The starting design was an 83-residue minibinder that sat against its target in two ways: its first strand paired with a target strand, and its second helix lay across the neighbouring surface. The target was a thioesterase domain-containing protein from Novosphingobium.

Target sequence: MANLELHLPTYAQTIGIGIDRWETGSPVLGIDYKPEICGNPGMLHGGAVSTLLEVTAIASLDAELRSEHGPVSLTPLNSTIQFLRAAGEGRTFASATVVKAGRRLANVAATVWQDTPDKPVATAVVNVALAPRTAE

Starting binder: DDEGEEVLQVTINYNPEDKTYTVTVTLGGDEKYFFSEDSDNDDDFFDKFLDEFAKDDDDPDDKGARFQVIHAVYFFIFLLEFF

The two are predicted to dock like this:
Amino acid sequence: MANLELHLPTYAQTIGIGIDRWETGSPVLGIDYKPEICGNPGMLHGGAVSTLLEVTAIASLDAELRSEHGPVSLTPLNSTIQFLRAAGEGRTFASATVVKAGRRLANVAATVWQDTPDKPVATAVVNVALAPRTAE
Amino acid sequence: DDEGEEVLQVTINYNPEDKTYTVTVTLGGDEKYFFSEDSDNDDDFFDKFLDEFAKDDDDPDDKGARFQVIHAVYFFIFLLEFF
């Protein structure tokens, strides 16, 4: 099976988010913590966990839907994020599970961890609207 | 430190029909913050959110929870650009 091409936001790539590995056809994303952040320092430090959650949820959903539905347009409608533990120094991972993907709505659950998924740093549930991309 | 942490939860909802954004923040199950605004565009909502949320920034201590909330809102809004 050909690897899906992930299109990550520029912010995510700039702070070092990438694909750590593939499990069961879904990406596991990873980031090394960096003590220095360019731009507005007070605004950027807390965002890496949130970025991992959102991007992994969307990437996992996109990968699942491309295999079954062809190209779709995705619009985030809501997210609920729980921050459970501080993210320390070291590598941080994220993965997601598509809980349900209907024709117009998908529900995705994401987890961020450092040691084990059993001790998550954060979790998220994201609901995403789906639209066909067959019409321009 | 071996301190237990209360669960910080941030919920963002967007209704594209009436362009309403809501942000709900709970800590340990207690609602600590709620913000709702109709906005013609995403940047206007984010600025209004920051004005309300950041005006309580009177302590220079570690503001990890505040940054987590701000970044959760920011990335939700700009995640639309991803697609």

All structures and outcomes here were computed, and none was checked by experiment.

Along the binder's strand, Leu8, Val10, Ile12 and Tyr14 made backbone hydrogen bonds with target Phe83, Ile81, Ser79 and Leu77, respectively. On the binder's helix, His71 lay over target Gly46 and Gly47, while Phe75, Phe76, Leu79, Leu80 and Phe82 presented a broad hydrophobic face. This was the first working design.

The first variant changed binder Ile12 to Phe and Phe82 to Asn, and was predicted to bind far worse. Ile12 had paired with target Ser79, and Phe82 had rested on target His7 and Ile58; now the binder could not be placed reliably. A bulky ring may have crowded the strand, or the polar amide may have been a poor substitute on the helix.

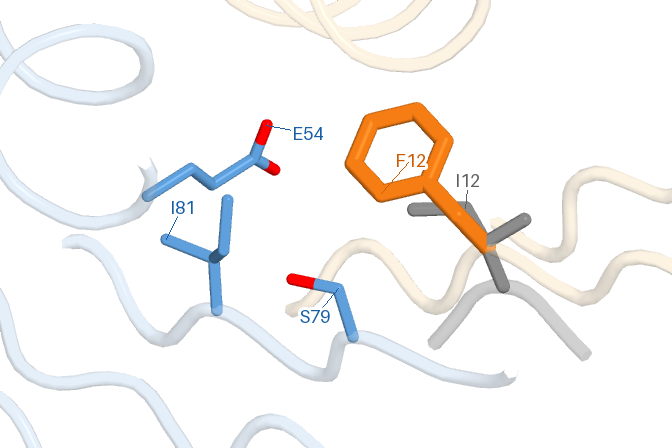
Binder Ile12 to Phe beside target Glu54, Ser79 and Ile81, with the old side chain gray, the new one orange and the target's residues blue. These views use one predicted model apiece and draw its polar contacts as dashes; only those that persist from model to model count as bonds in the text.

Changing Glu5 to Tyr, Phe76 to Asn and Phe83 to Trp in the binder brought a large predicted loss. Again no dependable arrangement emerged. Phe76 had covered target Pro76, Leu77 and Asn78, so losing its ring was a plausible cause, though either loop change could have contributed.

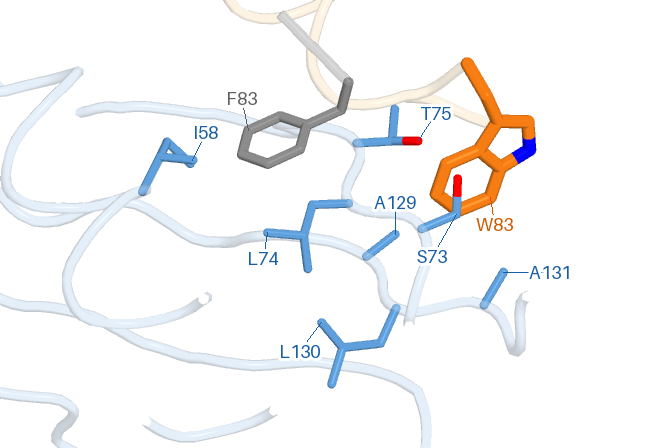
Binder Phe83 to Trp, overlaid on the earlier design's pose, near target Ile58, Leu74 and Thr75.

With Tyr14 to Glu and Phe76 to Gln, the binder scored far below the working design. Both aromatic residues had met target Leu77, and without them the binder's position was uncertain. Flexible polar side chains probably could not replace their bulk.

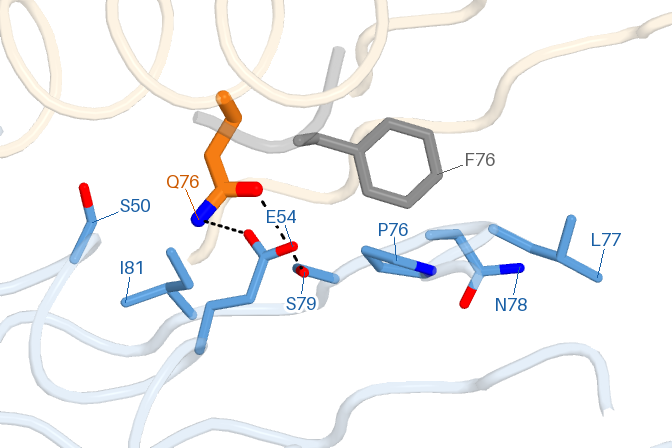
Binder Phe76 to Gln near target Glu54, Pro76, Leu77 and Asn78.

Next came Glu6 to Ala, Leu8 to Arg and Phe67 to Lys, and the modelled interaction got much weaker. Arg8 kept the backbone bond to target Phe83 but lost leucine's packing against it, and helix residue 67 left target Met43. Loop residue Glu6 had hardly made contact, so trading hydrophobic side chains for charges seemed the likelier cause.

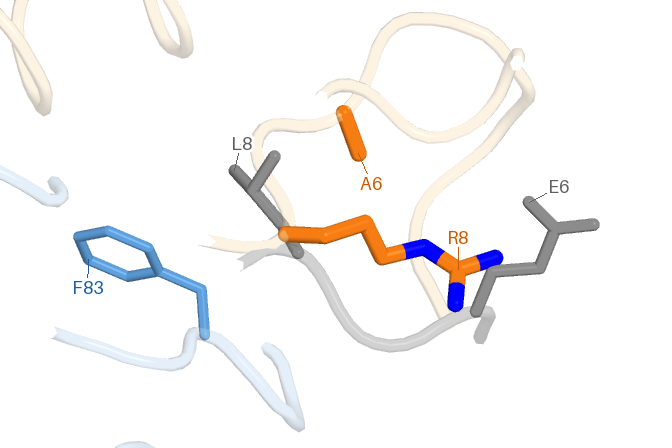
Binder Leu8 to Arg and Glu6 to Ala beside target Phe83.

Asn13 to Gln, together with Phe75 to Ala, was predicted to bind better. Gln13 stayed against target Asn78. Phe75 had pressed on target Tyr11, Gly47 and Thr51, whereas alanine met target Glu54. Binder Tyr74 now reached target Tyr11, and binder Gln68 gained a backbone hydrogen bond with target Ser50. The smaller side chain may have let the helix settle, although neither change was tested alone. This became the working design.

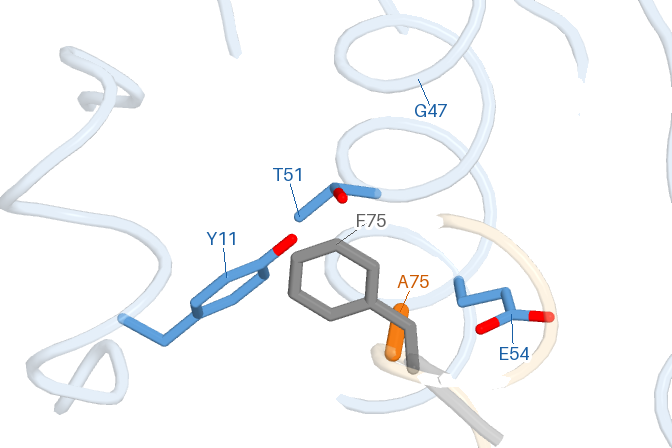
Binder Phe75 to Ala among target Tyr11, Gly47, Thr51 and Glu54.

Gln13 to Thr, His71 to Gln and Leu80 to Val left predicted binding about the same. Gln71 formed hydrogen bonds with target His45 and the backbone of Gly46 and Gly47, and the other changed residues kept their partners. Binder Gln68 lost its contacts with target Gly46 and Ser50, perhaps offsetting the new bonds. As with any tie, the working design was retained.

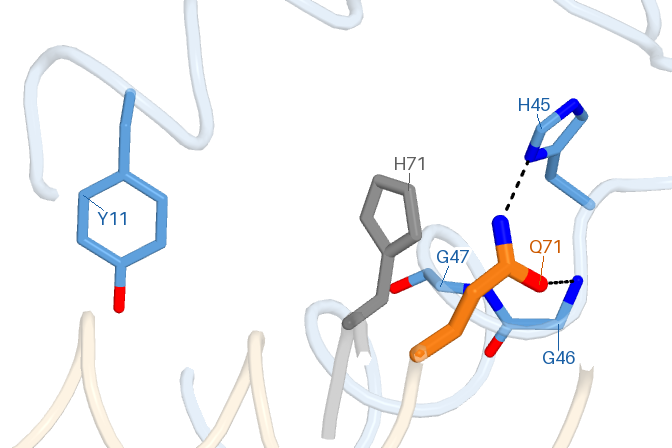
Binder His71 to Gln near target Tyr11, His45, Gly46 and Gly47.

A variant carrying Ile12 to Met and Gln13 to Thr scored level with the working design. Flexible methionine added packing against target Ser79 and Ile81 while preserving the strand pairing. Binder Tyr14 and Gln68 gave up contacts, however, which may have balanced that addition.

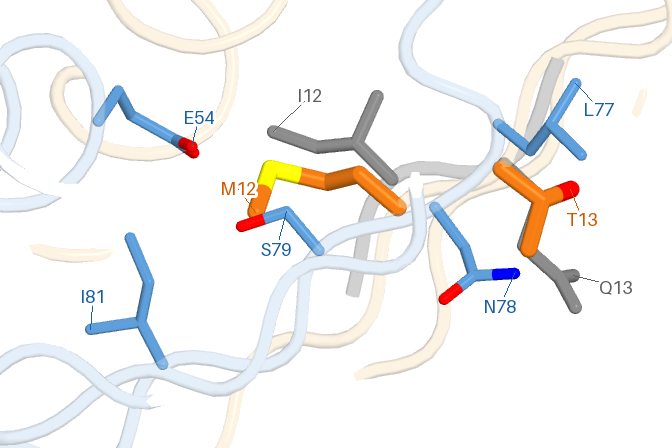
Binder Ile12 to Met and Gln13 to Thr along target Leu77, Asn78, Ser79 and Ile81.

On the strand, Val10 to Leu, Thr11 to Asp and Tyr14 to Phe made no clear predicted difference. Leu10 leaned on target Ile81, and Asp11 hydrogen-bonded to target Thr80, without evident benefit. Phe14 reproduced tyrosine's contacts, suggesting that the hydroxyl was dispensable.

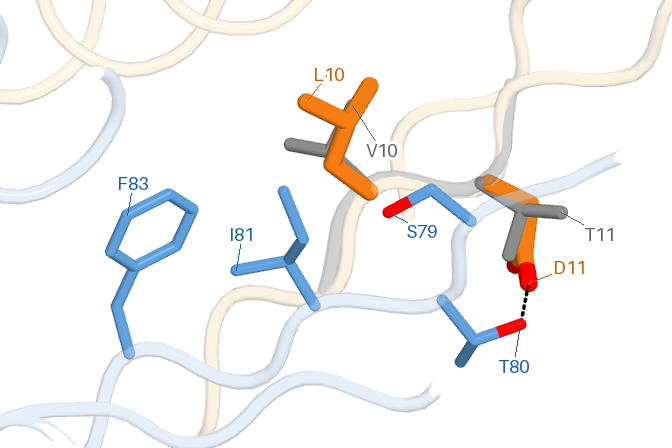
Binder Val10 to Leu and Thr11 to Asp opposite target Ser79, Thr80, Ile81 and Phe83.

Ile12 to Pro with Phe82 to Val was expected to hurt. The backbone bond to target Ser79 survived, and Val82 still met target Pro9, but binder Phe76 and Leu79 lost contact with target Ser79 and Val55, respectively. Proline fits strands poorly and valine offers less surface, so either could have loosened the fit.

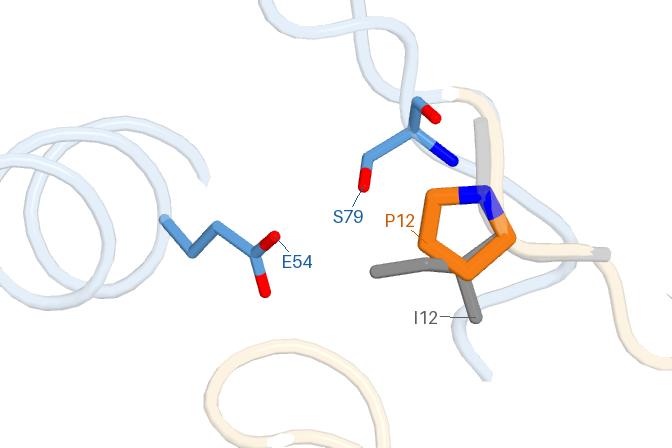
Binder Ile12 to Pro beside target Glu54 and Ser79.

After binder Tyr74 to Phe and Phe83 to Leu, the modelled interaction was essentially unchanged. The helix ring at 74 still lay against target Tyr11. At the binder's tip, leucine kept target Ile58 and exchanged Ala59 and Asp62 for Pro76, apparently an even trade.

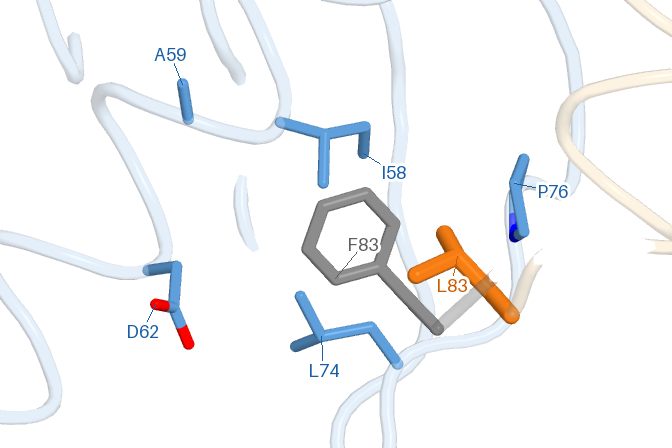
Binder Phe83 to Leu near target Ile58, Ala59, Asp62 and Pro76.

Val10 to Thr, Gln68 to Asn and His71 to Thr gave a large predicted loss. Thr10 kept the strand pairing, and Thr71 remained on target Gly47. The shorter Asn68 held target Phe83 but lost Gly46 and Ser50. Neutral variants had shed those same contacts, so the contacts did not explain a drop this large.

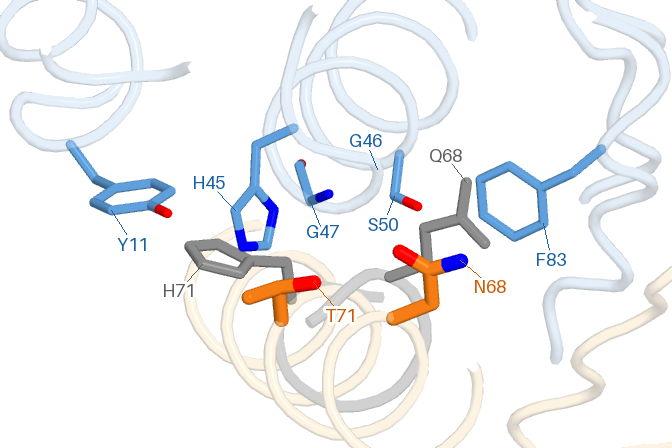
Binder Gln68 to Asn and His71 to Thr around target Gly46, Gly47, Ser50 and Phe83.

With Ile12 to Met, Phe67 to Lys and Phe78 to Leu, the modelled interaction got stronger. Met12 again packed against target Ser79 and Ile81. On the helix, Leu78 reached target Tyr11 where phenylalanine had found no steady partner, while residue 67 let go of target His45. Binder His71 also spread onto target Met43 and Gly46. Since Met12 had earlier appeared in a neutral variant, the gain may have depended on the helix changes or the combination. All three were carried into the working design.

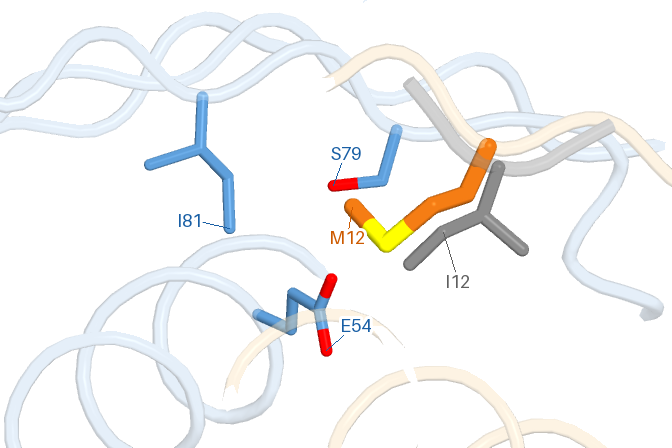
Binder Ile12 to Met beside target Glu54, Ser79 and Ile81.

Met12 to Gln, Pro16 to Lys and Phe82 to Met scored below this new working design. Gln12 kept its backbone bond but lost methionine's packing, as might happen when a polar amide faces target Ile81. Loop residue 16 shifted from target Leu77 to Thr75, and Met82 lost target Tyr11. Any of these could have mattered.

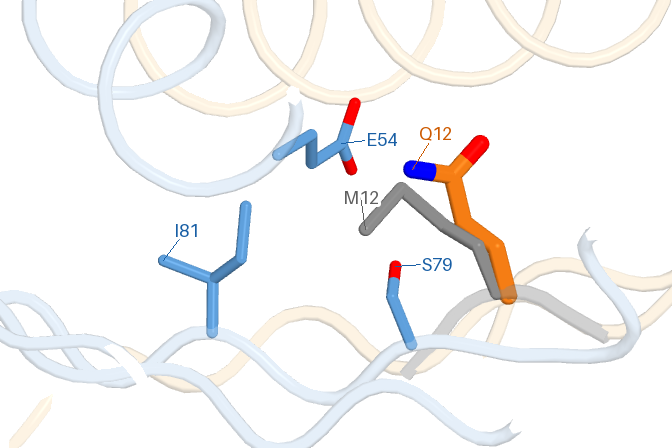
Binder Met12 to Gln near target Glu54, Ser79 and Ile81.

Gln13 to Thr and Gln68 to Asn were together expected neither to help nor to hurt. The shorter side chains still reached target Asn78 and Phe83, respectively, so glutamine's length seemed unnecessary at either site.

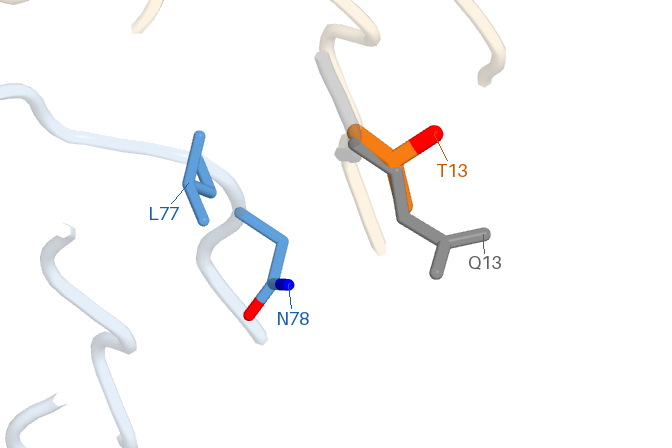
Binder Gln13 to Thr opposite target Leu77 and Asn78.

The strand changes Gln9 to Lys and Val10 to Leu yielded a variant predicted to bind much worse. Lys9 lost the hydrogen bond to target Gln82, and Leu10 newly touched target Phe83. Meanwhile, binder Ala75, Leu79 and Phe82 each lost packing. The added charge or bulk may have shifted the whole binder, although Leu10 had been tolerated in another setting.

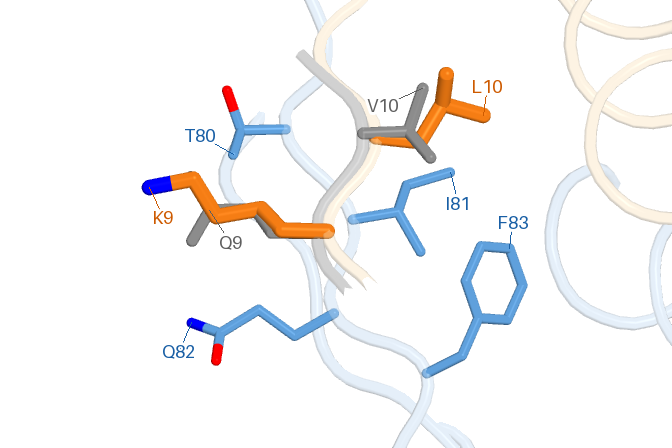
Binder Gln9 to Lys and Val10 to Leu along target Thr80, Ile81, Gln82 and Phe83.

Changing binder Tyr14 to Phe, Gln68 to Asn and Phe83 to Asn left the prediction about where it was. The first two kept their contacts. Terminal Asn83 retained target Pro76 but lost Pro9 and Ile58, while binder His71 gained a hydrogen bond to the backbone of target Gly47. Perhaps that compensated, or perhaps the terminal ring contributed little.

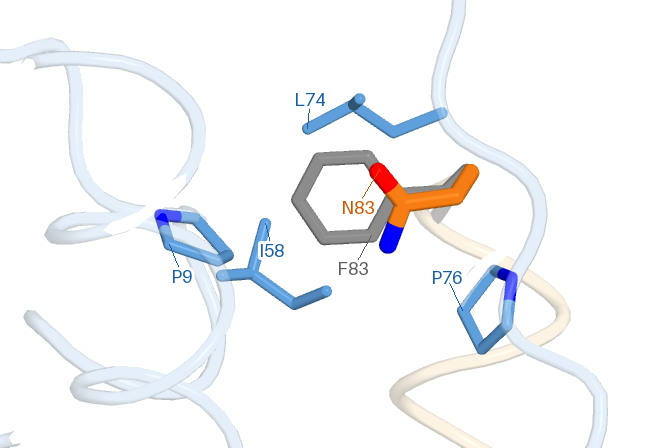
Binder Phe83 to Asn among target Pro9, Ile58, Leu74 and Pro76.

Binder Gln9 to Val with Phe83 to Met scored on a par with the working design. Methionine kept hydrophobic contact at the tip, swapping target Pro9 for Leu74. Val9 rested on target Gln82 without a hydrogen bond, suggesting that losing this bond was not enough to explain the Lys9 variant's result.

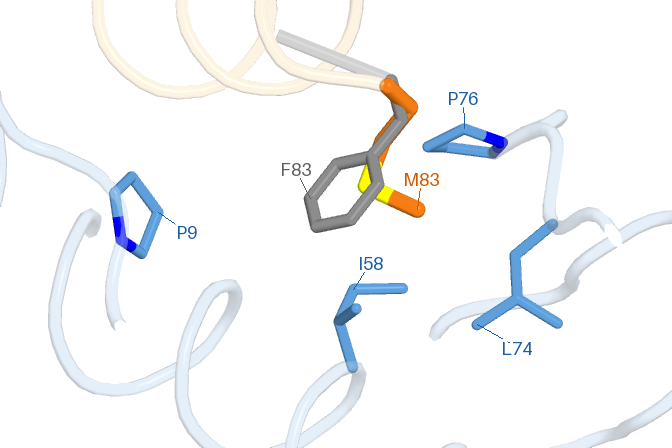
Binder Phe83 to Met among target Pro9, Ile58, Leu74 and Pro76.

Thr11 to Asp and Tyr14 to Phe produced no appreciable predicted change. Aspartate took over threonine's hydrogen bond to target Thr80, and Phe14 stayed paired with target Leu77, so the strand seemed to work much as before.

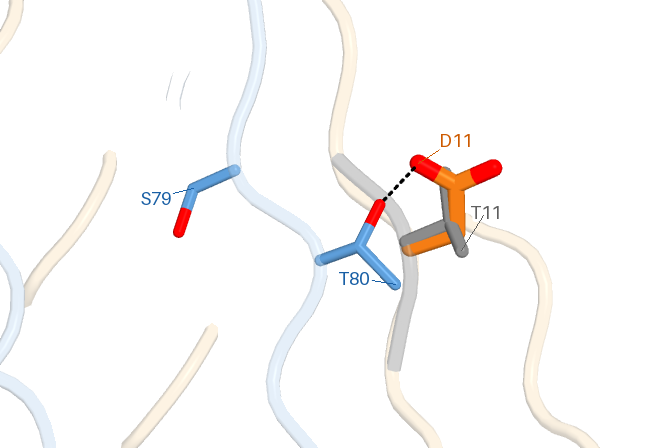
Binder Thr11 to Asp beside target Ser79 and Thr80.

With Val10 to Leu, Gln13 to Ser and Phe82 to Asn, the modelled interaction got weaker. Both strand residues kept their partners, but Asn82 only grazed target Pro9, where the ring had covered Pro9 and Tyr11. Binder Ala72 also left target Phe83. Lost hydrophobic packing was a likely cause, though no change was isolated.

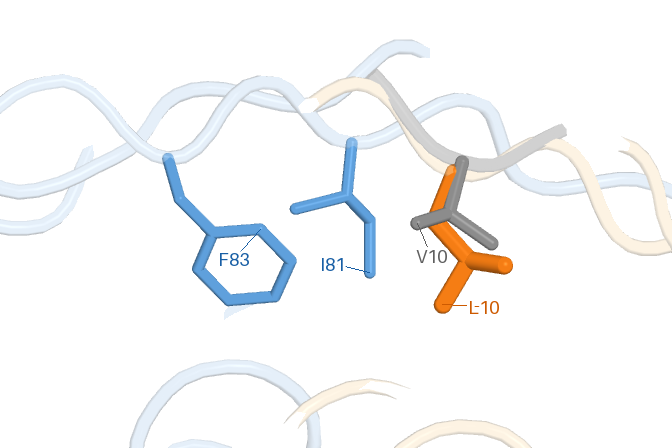
Binder Val10 to Leu near target Ile81 and Phe83.

The best design overall therefore carried Ile12 to Met, Asn13 to Gln, Phe67 to Lys, Phe75 to Ala and Phe78 to Leu. It was predicted to bind far better than the start, with a confidently modelled interface.

Final binder: DDEGEEVLQVTMQYNPEDKTYTVTVTLGGDEKYFFSEDSDNDDDFFDKFLDEFAKDDDDPDDKGARKQVIHAVYAFILLLEFF

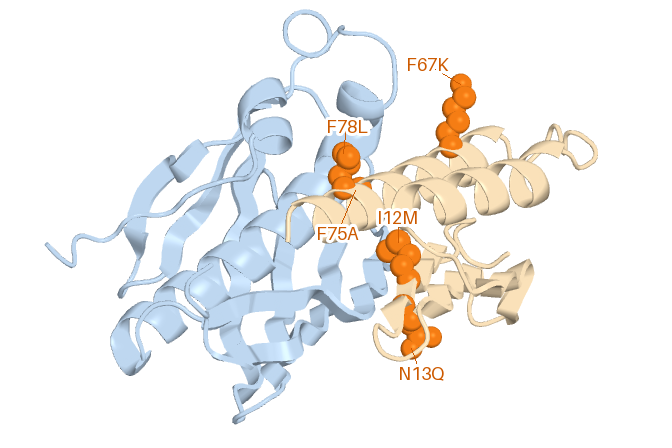
The final complex, with the target pale blue, the binder pale orange and side chains that differ from the start as orange spheres.

For this target, the predictions favored a binder strand whose positions 8, 10, 12 and 14 paired with the target backbone from Phe83 to Leu77. The preferred side chains were leucine at 8, valine at 10, methionine or isoleucine at 12, and an aromatic ring at 14. On the binder's helix, they favored histidine or glutamine at 71 over the target's glycines, a small residue at 75 and phenylalanine at 76 against the target strand. Binder Leu78 and Phe82 together covered target Tyr11 and Pro9, while Leu79 and Leu80 met target Pro76. Binder positions 11, 13 and 83 accepted more variety.

The predictions argued against polar replacements for binder Phe76, giving up the ring at 82, positive charge at 8 or 9, glutamate at 14, threonine at 10 and 71, and proline, phenylalanine or glutamine at 12. Each warning was an inference from changes made in groups. Overall, the favored binder kept its strand paired and its hydrophobic side chains sized to let the helix lie close.